Target, killer suppression protein HigA: MDITFGTNRLEKLANDYRRCQKEMGQNRAMLYNKRLGDLRNAHTLEDVRHLPGHYHELTGDRKGQWACDLDQPYRLIFVPHQMPIPTDEDGKYIWLEITGVEVIEITDYHGK

Starting antibody Fv, each chain numbered sequentially: VH: QITLKESGPTLVKPTQTLTLTCTFSGFSLSTSGTLLSWIRQPPGKALEWLASINSVDYKYYNPSLKSRLTVTKDTSKNQVVLTMTNMDPVDTATYYCARHDSSDDRYWGQGTLVTVSS VL: DIQMTQSPSSLSTSVGDRVTITCRASQDISDYLAWYQQKPGKAPKLLIYDATSLKSGVASRFSGSGSGTDFTFTISSLQPEDVATYFCQQLFEAPWTFGQGTKLEIK

Predicted complex (target, then binder):
């Protein structure tokens, strides 16, 4: 899929692995790079559901967003490029139509 | 070319809700990586970032003010709206909207002074 | 929150002099720092981004240096039109905080 970044820092970390290692540590940097690679290789957003890293839709206040795991306790949050998100006749999101995502946040699951 | 303009009331009473509109031209908020921010400056004091909204409708809020702030956008009207509840005289400031993104292109509106007084 | 401490708070000097202003971050912010010029009654104008990069169209007498926690803004030869307030902003993590500013005047 096409990947974009919500902040300049997230983009710089994606494009400079040494910077990423220095700023977030070797393990988180490796996982961030791996997750971005897997997202880039996936054809649609629905296809990431089966990948290692616990890819899943978020609910509640984050409805329409997705997460996957980095090193504990961190998660990578991303959202579809297309707004509004396409829906079927029943109003259910059609992730098969999503071919691009924006990475918006690396967050600690302890309530950050 | 690229312009941003703040509009809304210039005088607000304590406890009232402030609503400010940023109307912009020369760019689209639907372009990926584009971030539009609200920033205020009390007279003679430092700038303070309030809230931002991006092309995918993701919202950032200053944690110290989050309970009082709402930012929304209307891409069809080229507008971003800030709502701030329970206004107090300490909230008297010039309010700016600004385009902040990952490039060296950062554009500010002229600002609007909002006075909070009885 | 990342605190930006700027010094001096004010500076009065002569045309042609070298001007140096500093910002210190309360934690390592790498190079995620911008410098702004603000004239009275006007919106801020970006001069330096990413700590050291000069914005297109900005005079070459302006420069920035530093990384990590200590940052310096320099005007190599002060001109009359440079009378303004200057401030830094960190862009490492939200809330994106500003320095309190340095008011620059000519003697």

All structures and effects on binding were predicted by computation, not measured.

## Step 1: H:Y60->H + L:S30->Q

In the starting design, the first template, heavy-chain H:Y60 lay against the target's T7, and light-chain L:S30 hydrogen-bonded to E23 (target residues carry no prefix). Changing them to histidine and glutamine was predicted to strongly disfavor complex formation, and the pair was dropped. The variant could not be placed reliably on the target, so the contacts offered no explanation.

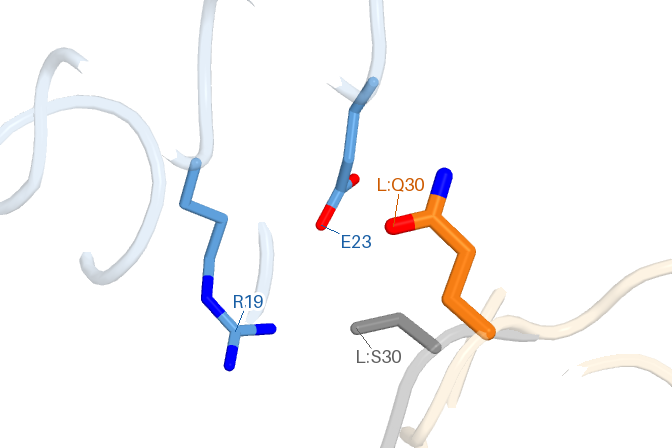
L:S30->Q near R19 and E23, with the old side chain gray, the new one orange and target residues blue. Dashes in these pictures mark polar contacts in a single prediction; the discussion ignores those that don't recur across predictions.

## Step 2: H:G33->Y

H:G33, in CDR-H1, only grazed F5 and E102. With H:G33->Y, the binder was predicted to hold the target about as firmly, and the template stayed. The ring rested against E11, so there seemed to be room for bulk but little reward.

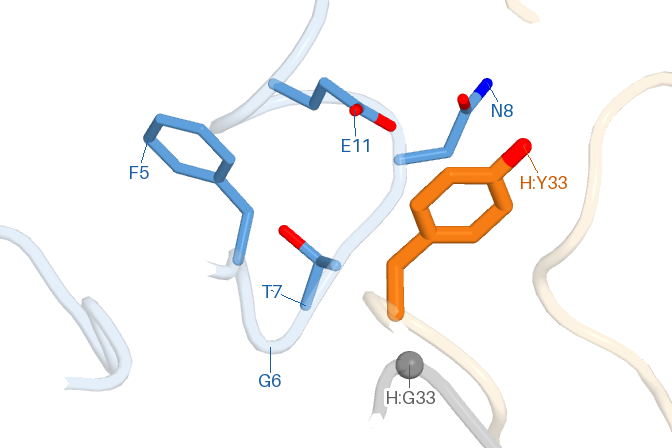
H:G33->Y beside target residues F5 to N8 and E11.

## Step 3: H:L35->R + L:F92->Y

H:L35, in CDR-H1, had no lasting target contact, while L:F92, in CDR-L3, lay against R9. Once arginine and tyrosine were introduced, the predicted interaction strengthened, and this variant became the template.

H:R35 hydrogen-bonded to the G6 backbone, L:Y92 added a hydrogen bond to its packing with R9, and H:D104 gained one to N8. Both new side chains supplied donors where there had been only hydrocarbon, but this step could not separate their contributions.

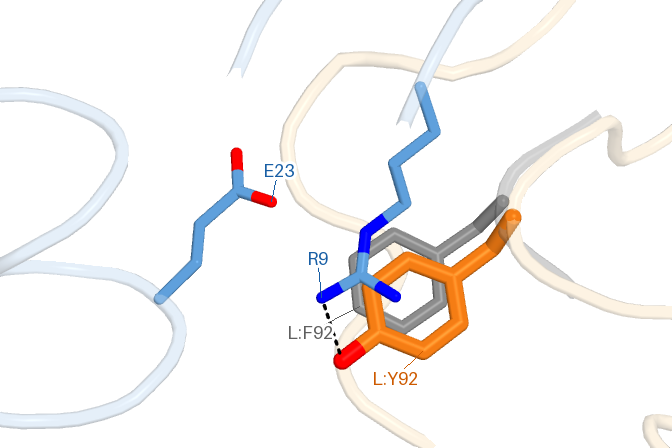
L:F92->Y beside R9 and E23.

## Step 4: H:Y60->R + L:Y92->F

H:Y60, in CDR-H2, now brushed G6, T7 and I104, and L:Y92 packed and hydrogen-bonded with R9. The modelled interaction between the target and the H:Y60->R + L:Y92->F variant suffered, and neither change was kept. The arginine only skimmed T7, I104 and E105, the phenylalanine lacked the R9 hydrogen bond, and H:D57 left M83. A flexible cation may have been a poor substitute for a ring.

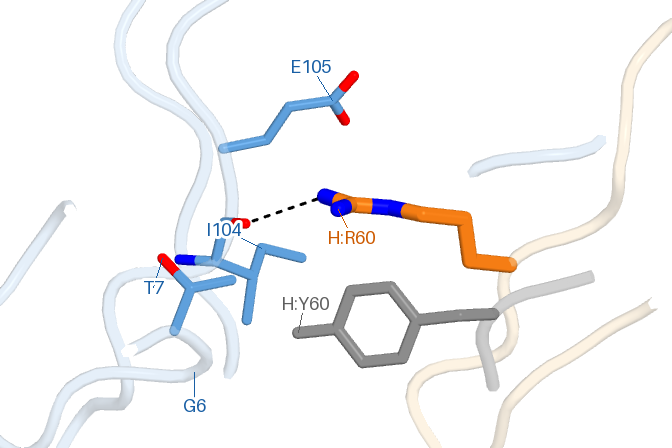
H:Y60->R among G6, T7, I104 and E105.

## Step 5: L:Y92->F

This change alone removed the hydroxyl from the tyrosine bonded to R9. It was predicted to leave complex formation essentially unaffected, and the template kept tyrosine. The ring still lay against R9, although that hydrogen bond and the one from H:D104 to N8 vanished. By inference, the hydroxyl mattered little here, H:L35->R supplied most of step 3's gain, and H:Y60->R most of step 4's loss.

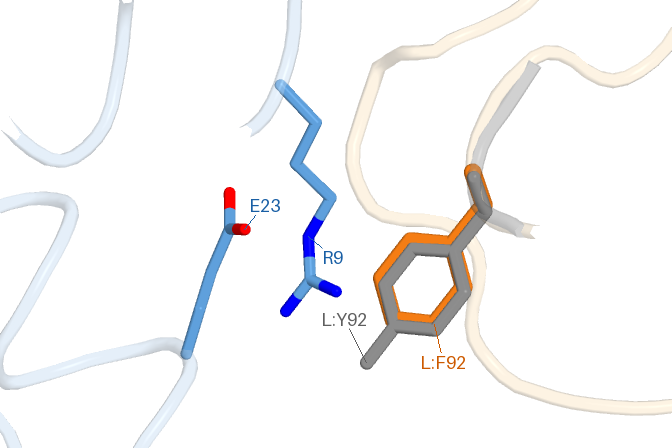
L:Y92->F beside R9 and E23.

## Step 6: H:Y58->H + L:Y92->F

H:Y58, in CDR-H2, lay against Q65 and I104 and hydrogen-bonded to E105; L:Y92 engaged R9. With histidine and phenylalanine there, the binder was predicted to hold the target less firmly, so the template stood. H:H58 retained only I104, L:F92 lost the R9 hydrogen bond, and H:D57 left M83. Given step 5, the shorter histidine probably caused the decline in this background.

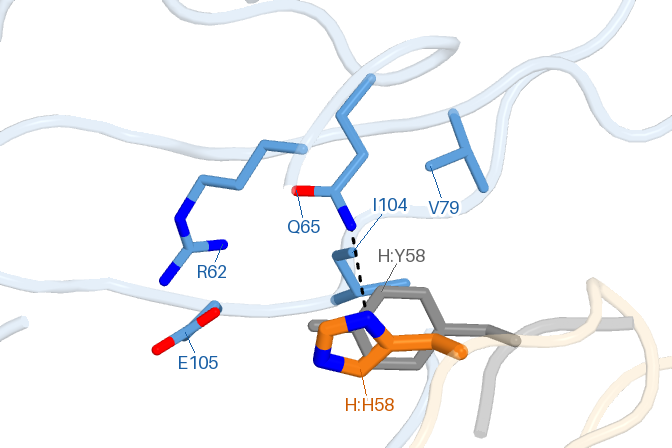
H:Y58->H with Q65, I104 and E105.

## Step 7: H:S102->K

H:S102, in CDR-H3, made only glancing contact with N8 and E11. Once lysine was introduced, the computed interaction strengthened, and the change joined the template. H:K102 lay against E11, where its reach and positive charge plausibly suited the glutamate. The gain came despite L:D31 approaching the similarly charged E23.

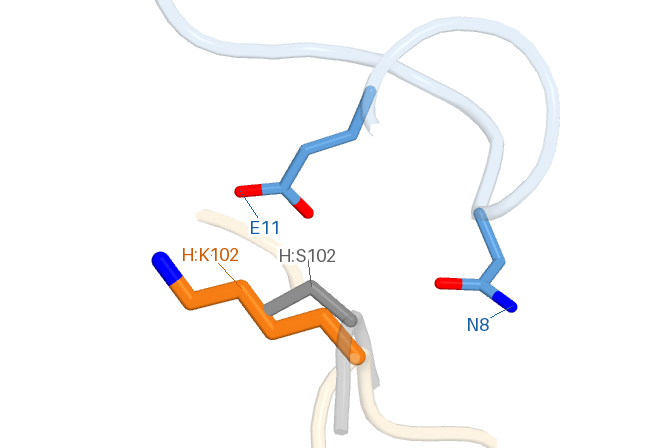
H:S102->K beside N8 and E11.

## Step 8: H:D104->E + L:Y92->L

H:D104, in CDR-H3, no longer had a consistent partner, while L:Y92 still packed and hydrogen-bonded with R9. The predicted interaction between the target and the H:D104->E + L:Y92->L variant suffered, and it was set aside. The glutamate merely brushed N8, the leucine touched R9 without a hydrogen bond, and L:S30 lost its packing with E23. Losing the aromatic face was a plausible cause, though neither change was tested alone.

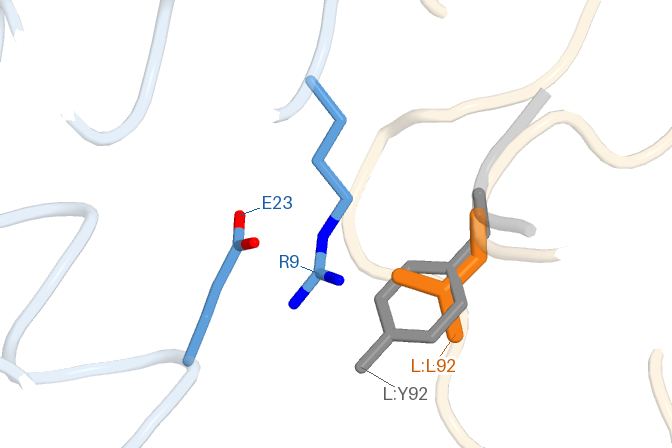
L:Y92->L beside R9 and E23.

## Step 9: L:W96->S

L:W96, in CDR-L3, scarcely reached T7. Changing it to serine was predicted to strongly disfavor complex formation, so tryptophan stayed. Serine made no stable contact, but so small a loss did not explain the result. Tryptophan here often sits between the two variable domains, and it may have supported the binding loops.

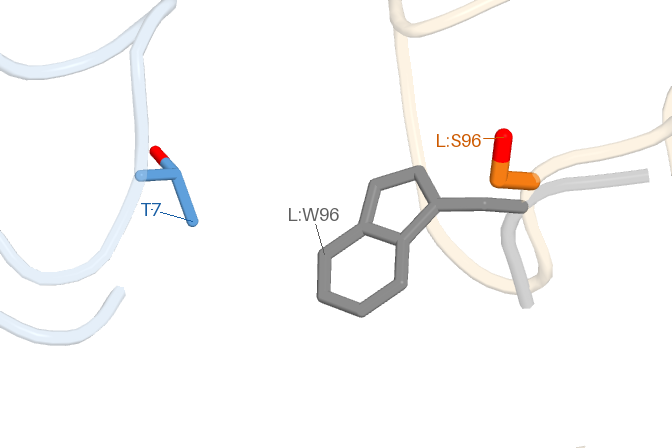
L:W96->S near T7.

## Step 10: H:T34->V + L:Y92->F

H:T34, in CDR-H1, had no regular target partner, and L:Y92 was bonded to R9. With both hydroxyls removed, the modelled binder held the target about as firmly, and the template was unchanged. Valine also stayed clear of the target, and phenylalanine kept the R9 packing, again suggesting that the ring sufficed in this pose.

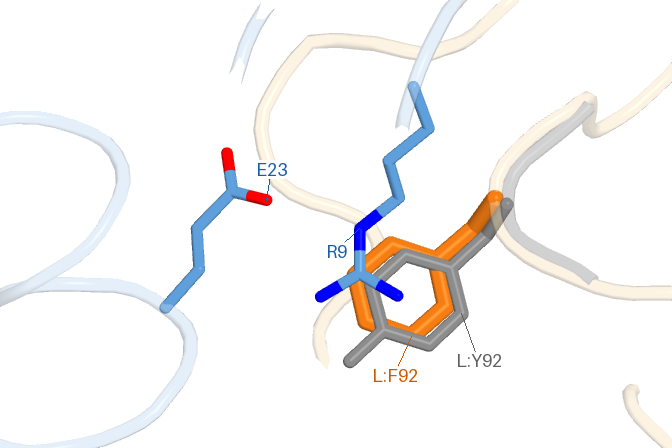
L:Y92->F with R9 and E23.

## Step 11: H:H100->N

H:H100, in CDR-H3, made no persistent target contact. Once asparagine was introduced, the predicted interaction remained much the same, and histidine was retained. Asparagine found no partner either, which probably explained the tolerance.

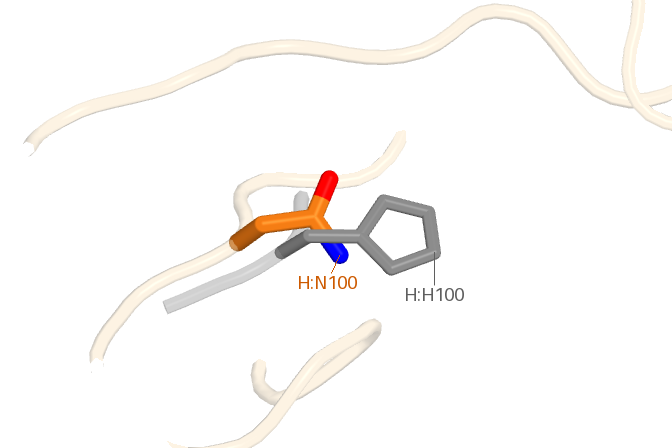
H:H100->N, with no target residue close enough to draw.

## Step 12: L:Y92->D

A short acid replaced the tyrosine that packed and hydrogen-bonded with R9. The computed interaction between the target and this variant suffered greatly, and the change was discarded. Aspartate formed a salt bridge with R9 but lost the packing. Charge pairing apparently could not replace a broad ring, perhaps because a carboxylate is costly to strip of water.

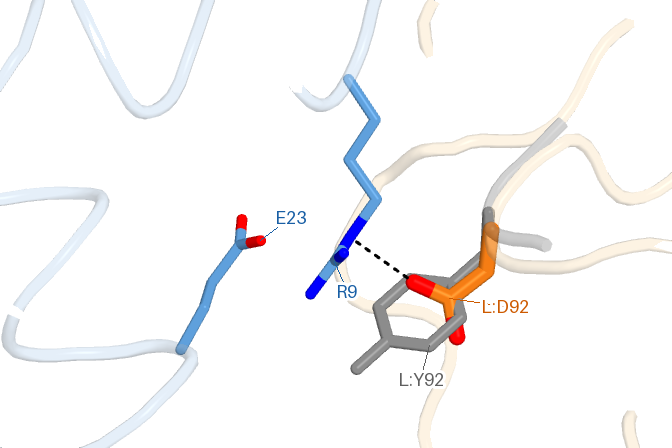
L:Y92->D beside R9 and E23.

## Step 13: H:N54->G + H:S55->R

In CDR-H2, H:N54 hydrogen-bonded to E102, which H:S55 only grazed. Together, the changes were predicted to leave complex formation largely unaffected, and were not adopted. Glycine gave up the bond, while arginine settled against H81, and H:Y60 gained packing with T7 and a hydrogen bond to the I104 backbone. Gains and losses may have cancelled.

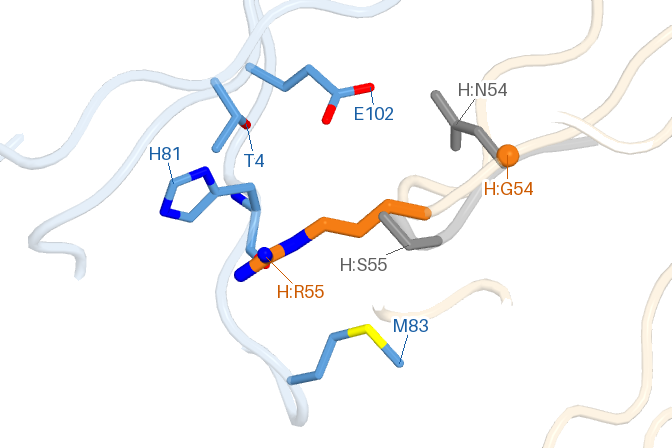
H:N54->G + H:S55->R among T4, H81, M83 and E102.

## Step 14: H:Y58->H + L:S30->D

H:Y58 lay against I104 and hydrogen-bonded to E105, while L:S30, in CDR-L1, packed and hydrogen-bonded with E23. With histidine and aspartate there, the binder was predicted to hold the target more firmly, and became the template.

The pose shifted. H:H58 kept only I104, L:D30 formed a salt bridge with K12, L:D28 replaced L:D31 as the partner of R19, and H:Y60 settled on T7. L:D31 escaped the like charge of E23, and H:R35 lost its G6 bond. Since histidine had seemed costly in step 6, better charge matching along CDR-L1 was the likelier cause, although L:S30->D was never tested alone.

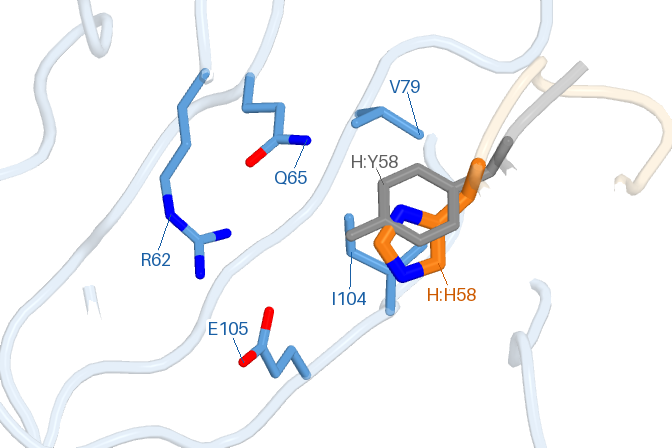
H:Y58->H with Q65, I104 and E105.

## Step 15: H:Y60->A + L:Y32->G

H:Y60 lay against T7 and hydrogen-bonded to the G6 backbone; L:Y32, in CDR-L1, rested on N8. Once both rings were removed, the modelled interaction weakened sharply, and the template stood.

Alanine lost hold of the target, and glycine only skimmed N8. The binder shifted, bringing CDR-H1 against H81, Q82 and M83, while H:N54 and H:V56 lost E102 and L:L91 lost its backbone bond to N8. One or both rings probably helped fix the pose.

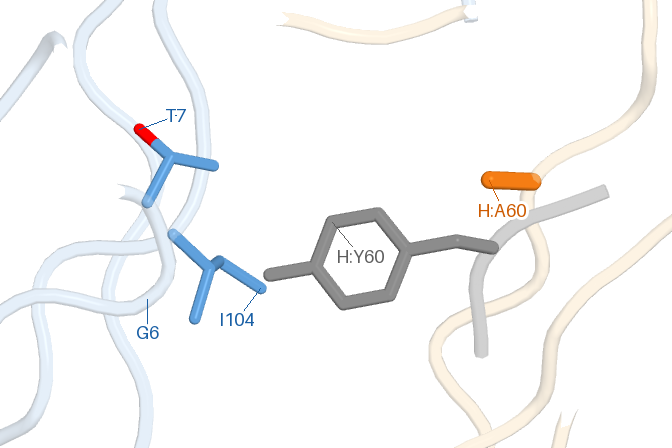
H:Y60->A near G6, T7 and I104.

## Step 16: L:Y92->E

L:Y92 now nestled among N8, R9, K12, R19 and E23, hydrogen-bonding to the last two and, backbone to backbone, to R9. Glutamate here was predicted to strongly disfavor complex formation, and was not kept. It made backbone bonds with N8 and R9 but packed only against R9. As in step 12, an acid seemed unable to replace the ring's surface.

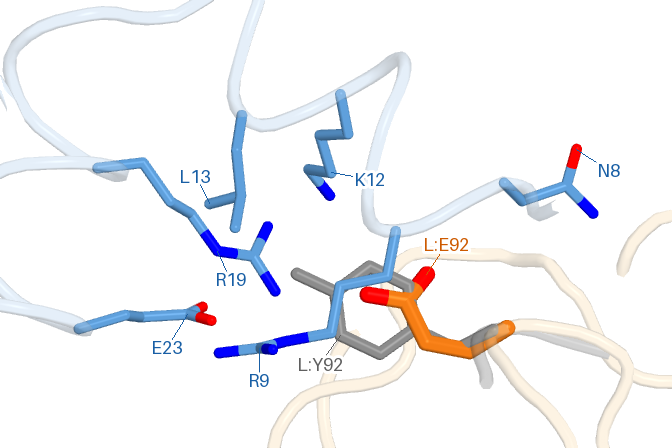
L:Y92->E among N8, R9, K12, L13, R19 and E23.

## Step 17: H:S32->R + L:E93->A

H:S32, in CDR-H1, just reached T4. L:E93, in CDR-L3, lay against T7 and R9, with a hydrogen bond to the first and a salt bridge to the second. With arginine and alanine there, the binder was predicted to hold the target far less firmly, and both were dropped.

Arginine packed and hydrogen-bonded with H81, but alanine had no stable partner. The pose shifted, restoring the earlier H:R35 and L:D31 contacts, placing L:D30 near the like-charged E23, and pulling H:Y60 from G6 and T7. The lost glutamate, the added bulk, or both could have been responsible.

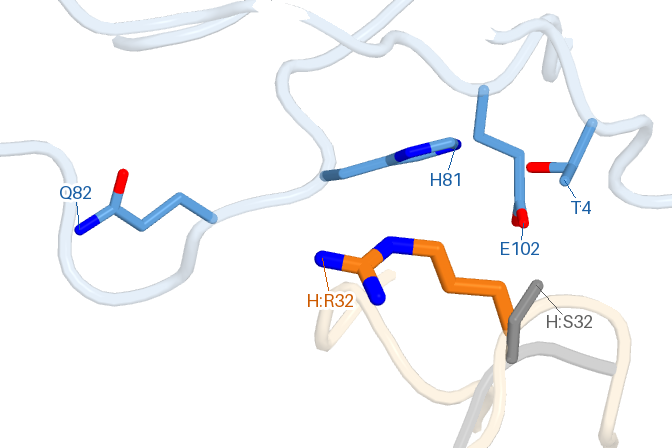
H:S32->R near T4, H81, Q82 and E102.

## The design and the target's preferences

The best design came from step 14 and carried H:L35->R + H:Y58->H + H:S102->K + L:S30->D + L:F92->Y. Its interface was confidently modelled, and its predicted binding was far better than the starting design's.

Final sequence: VH: QITLKESGPTLVKPTQTLTLTCTFSGFSLSTSGTRLSWIRQPPGKALEWLASINSVDHKYYNPSLKSRLTVTKDTSKNQVVLTMTNMDPVDTATYYCARHDKSDDRYWGQGTLVTVSS VL: DIQMTQSPSSLSTSVGDRVTITCRASQDIDDYLAWYQQKPGKAPKLLIYDATSLKSGVASRFSGSGSGTDFTFTISSLQPEDVATYFCQQLYEAPWTFGQGTKLEIK

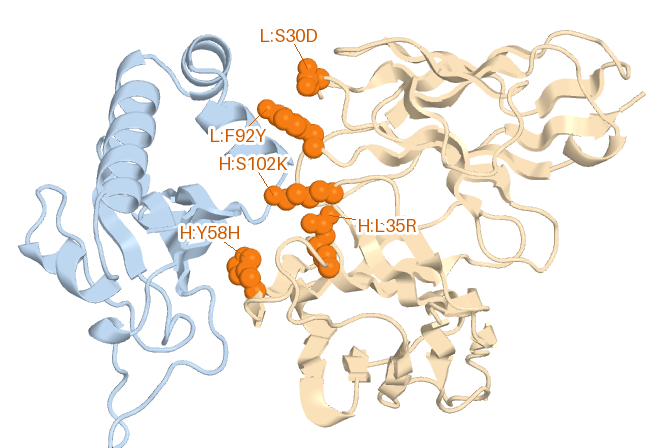
The final complex, with the target pale blue, the binder pale orange and side chains that differ from the start as orange spheres.

The predictions favored aromatic rings along the target's G6 to R9 stretch. The clearest case was L:Y92, where phenylalanine served equally before the pose shifted, though the final tyrosine also bonded to R19 and E23. H:Y60 and L:Y32 appeared to contribute, on evidence from paired changes.

They also favored matched charges: H:K102 at E11 and, less directly shown, L:D30 at K12, L:D28 at R19 and L:E93 at R9. H:R35 seemed helpful, although its G6 bond did not survive. On the target's strands, polar H:N54 met E102, hydrophobic H:V56 lay against V79, and H:H58 against I104, but none was shown to be essential.

The predictions argued against replacing L:Y92 with an acid, even one that gained a salt bridge, against removing the H:Y60 ring, and against shrinking L:W96 merely because it hardly touched the target.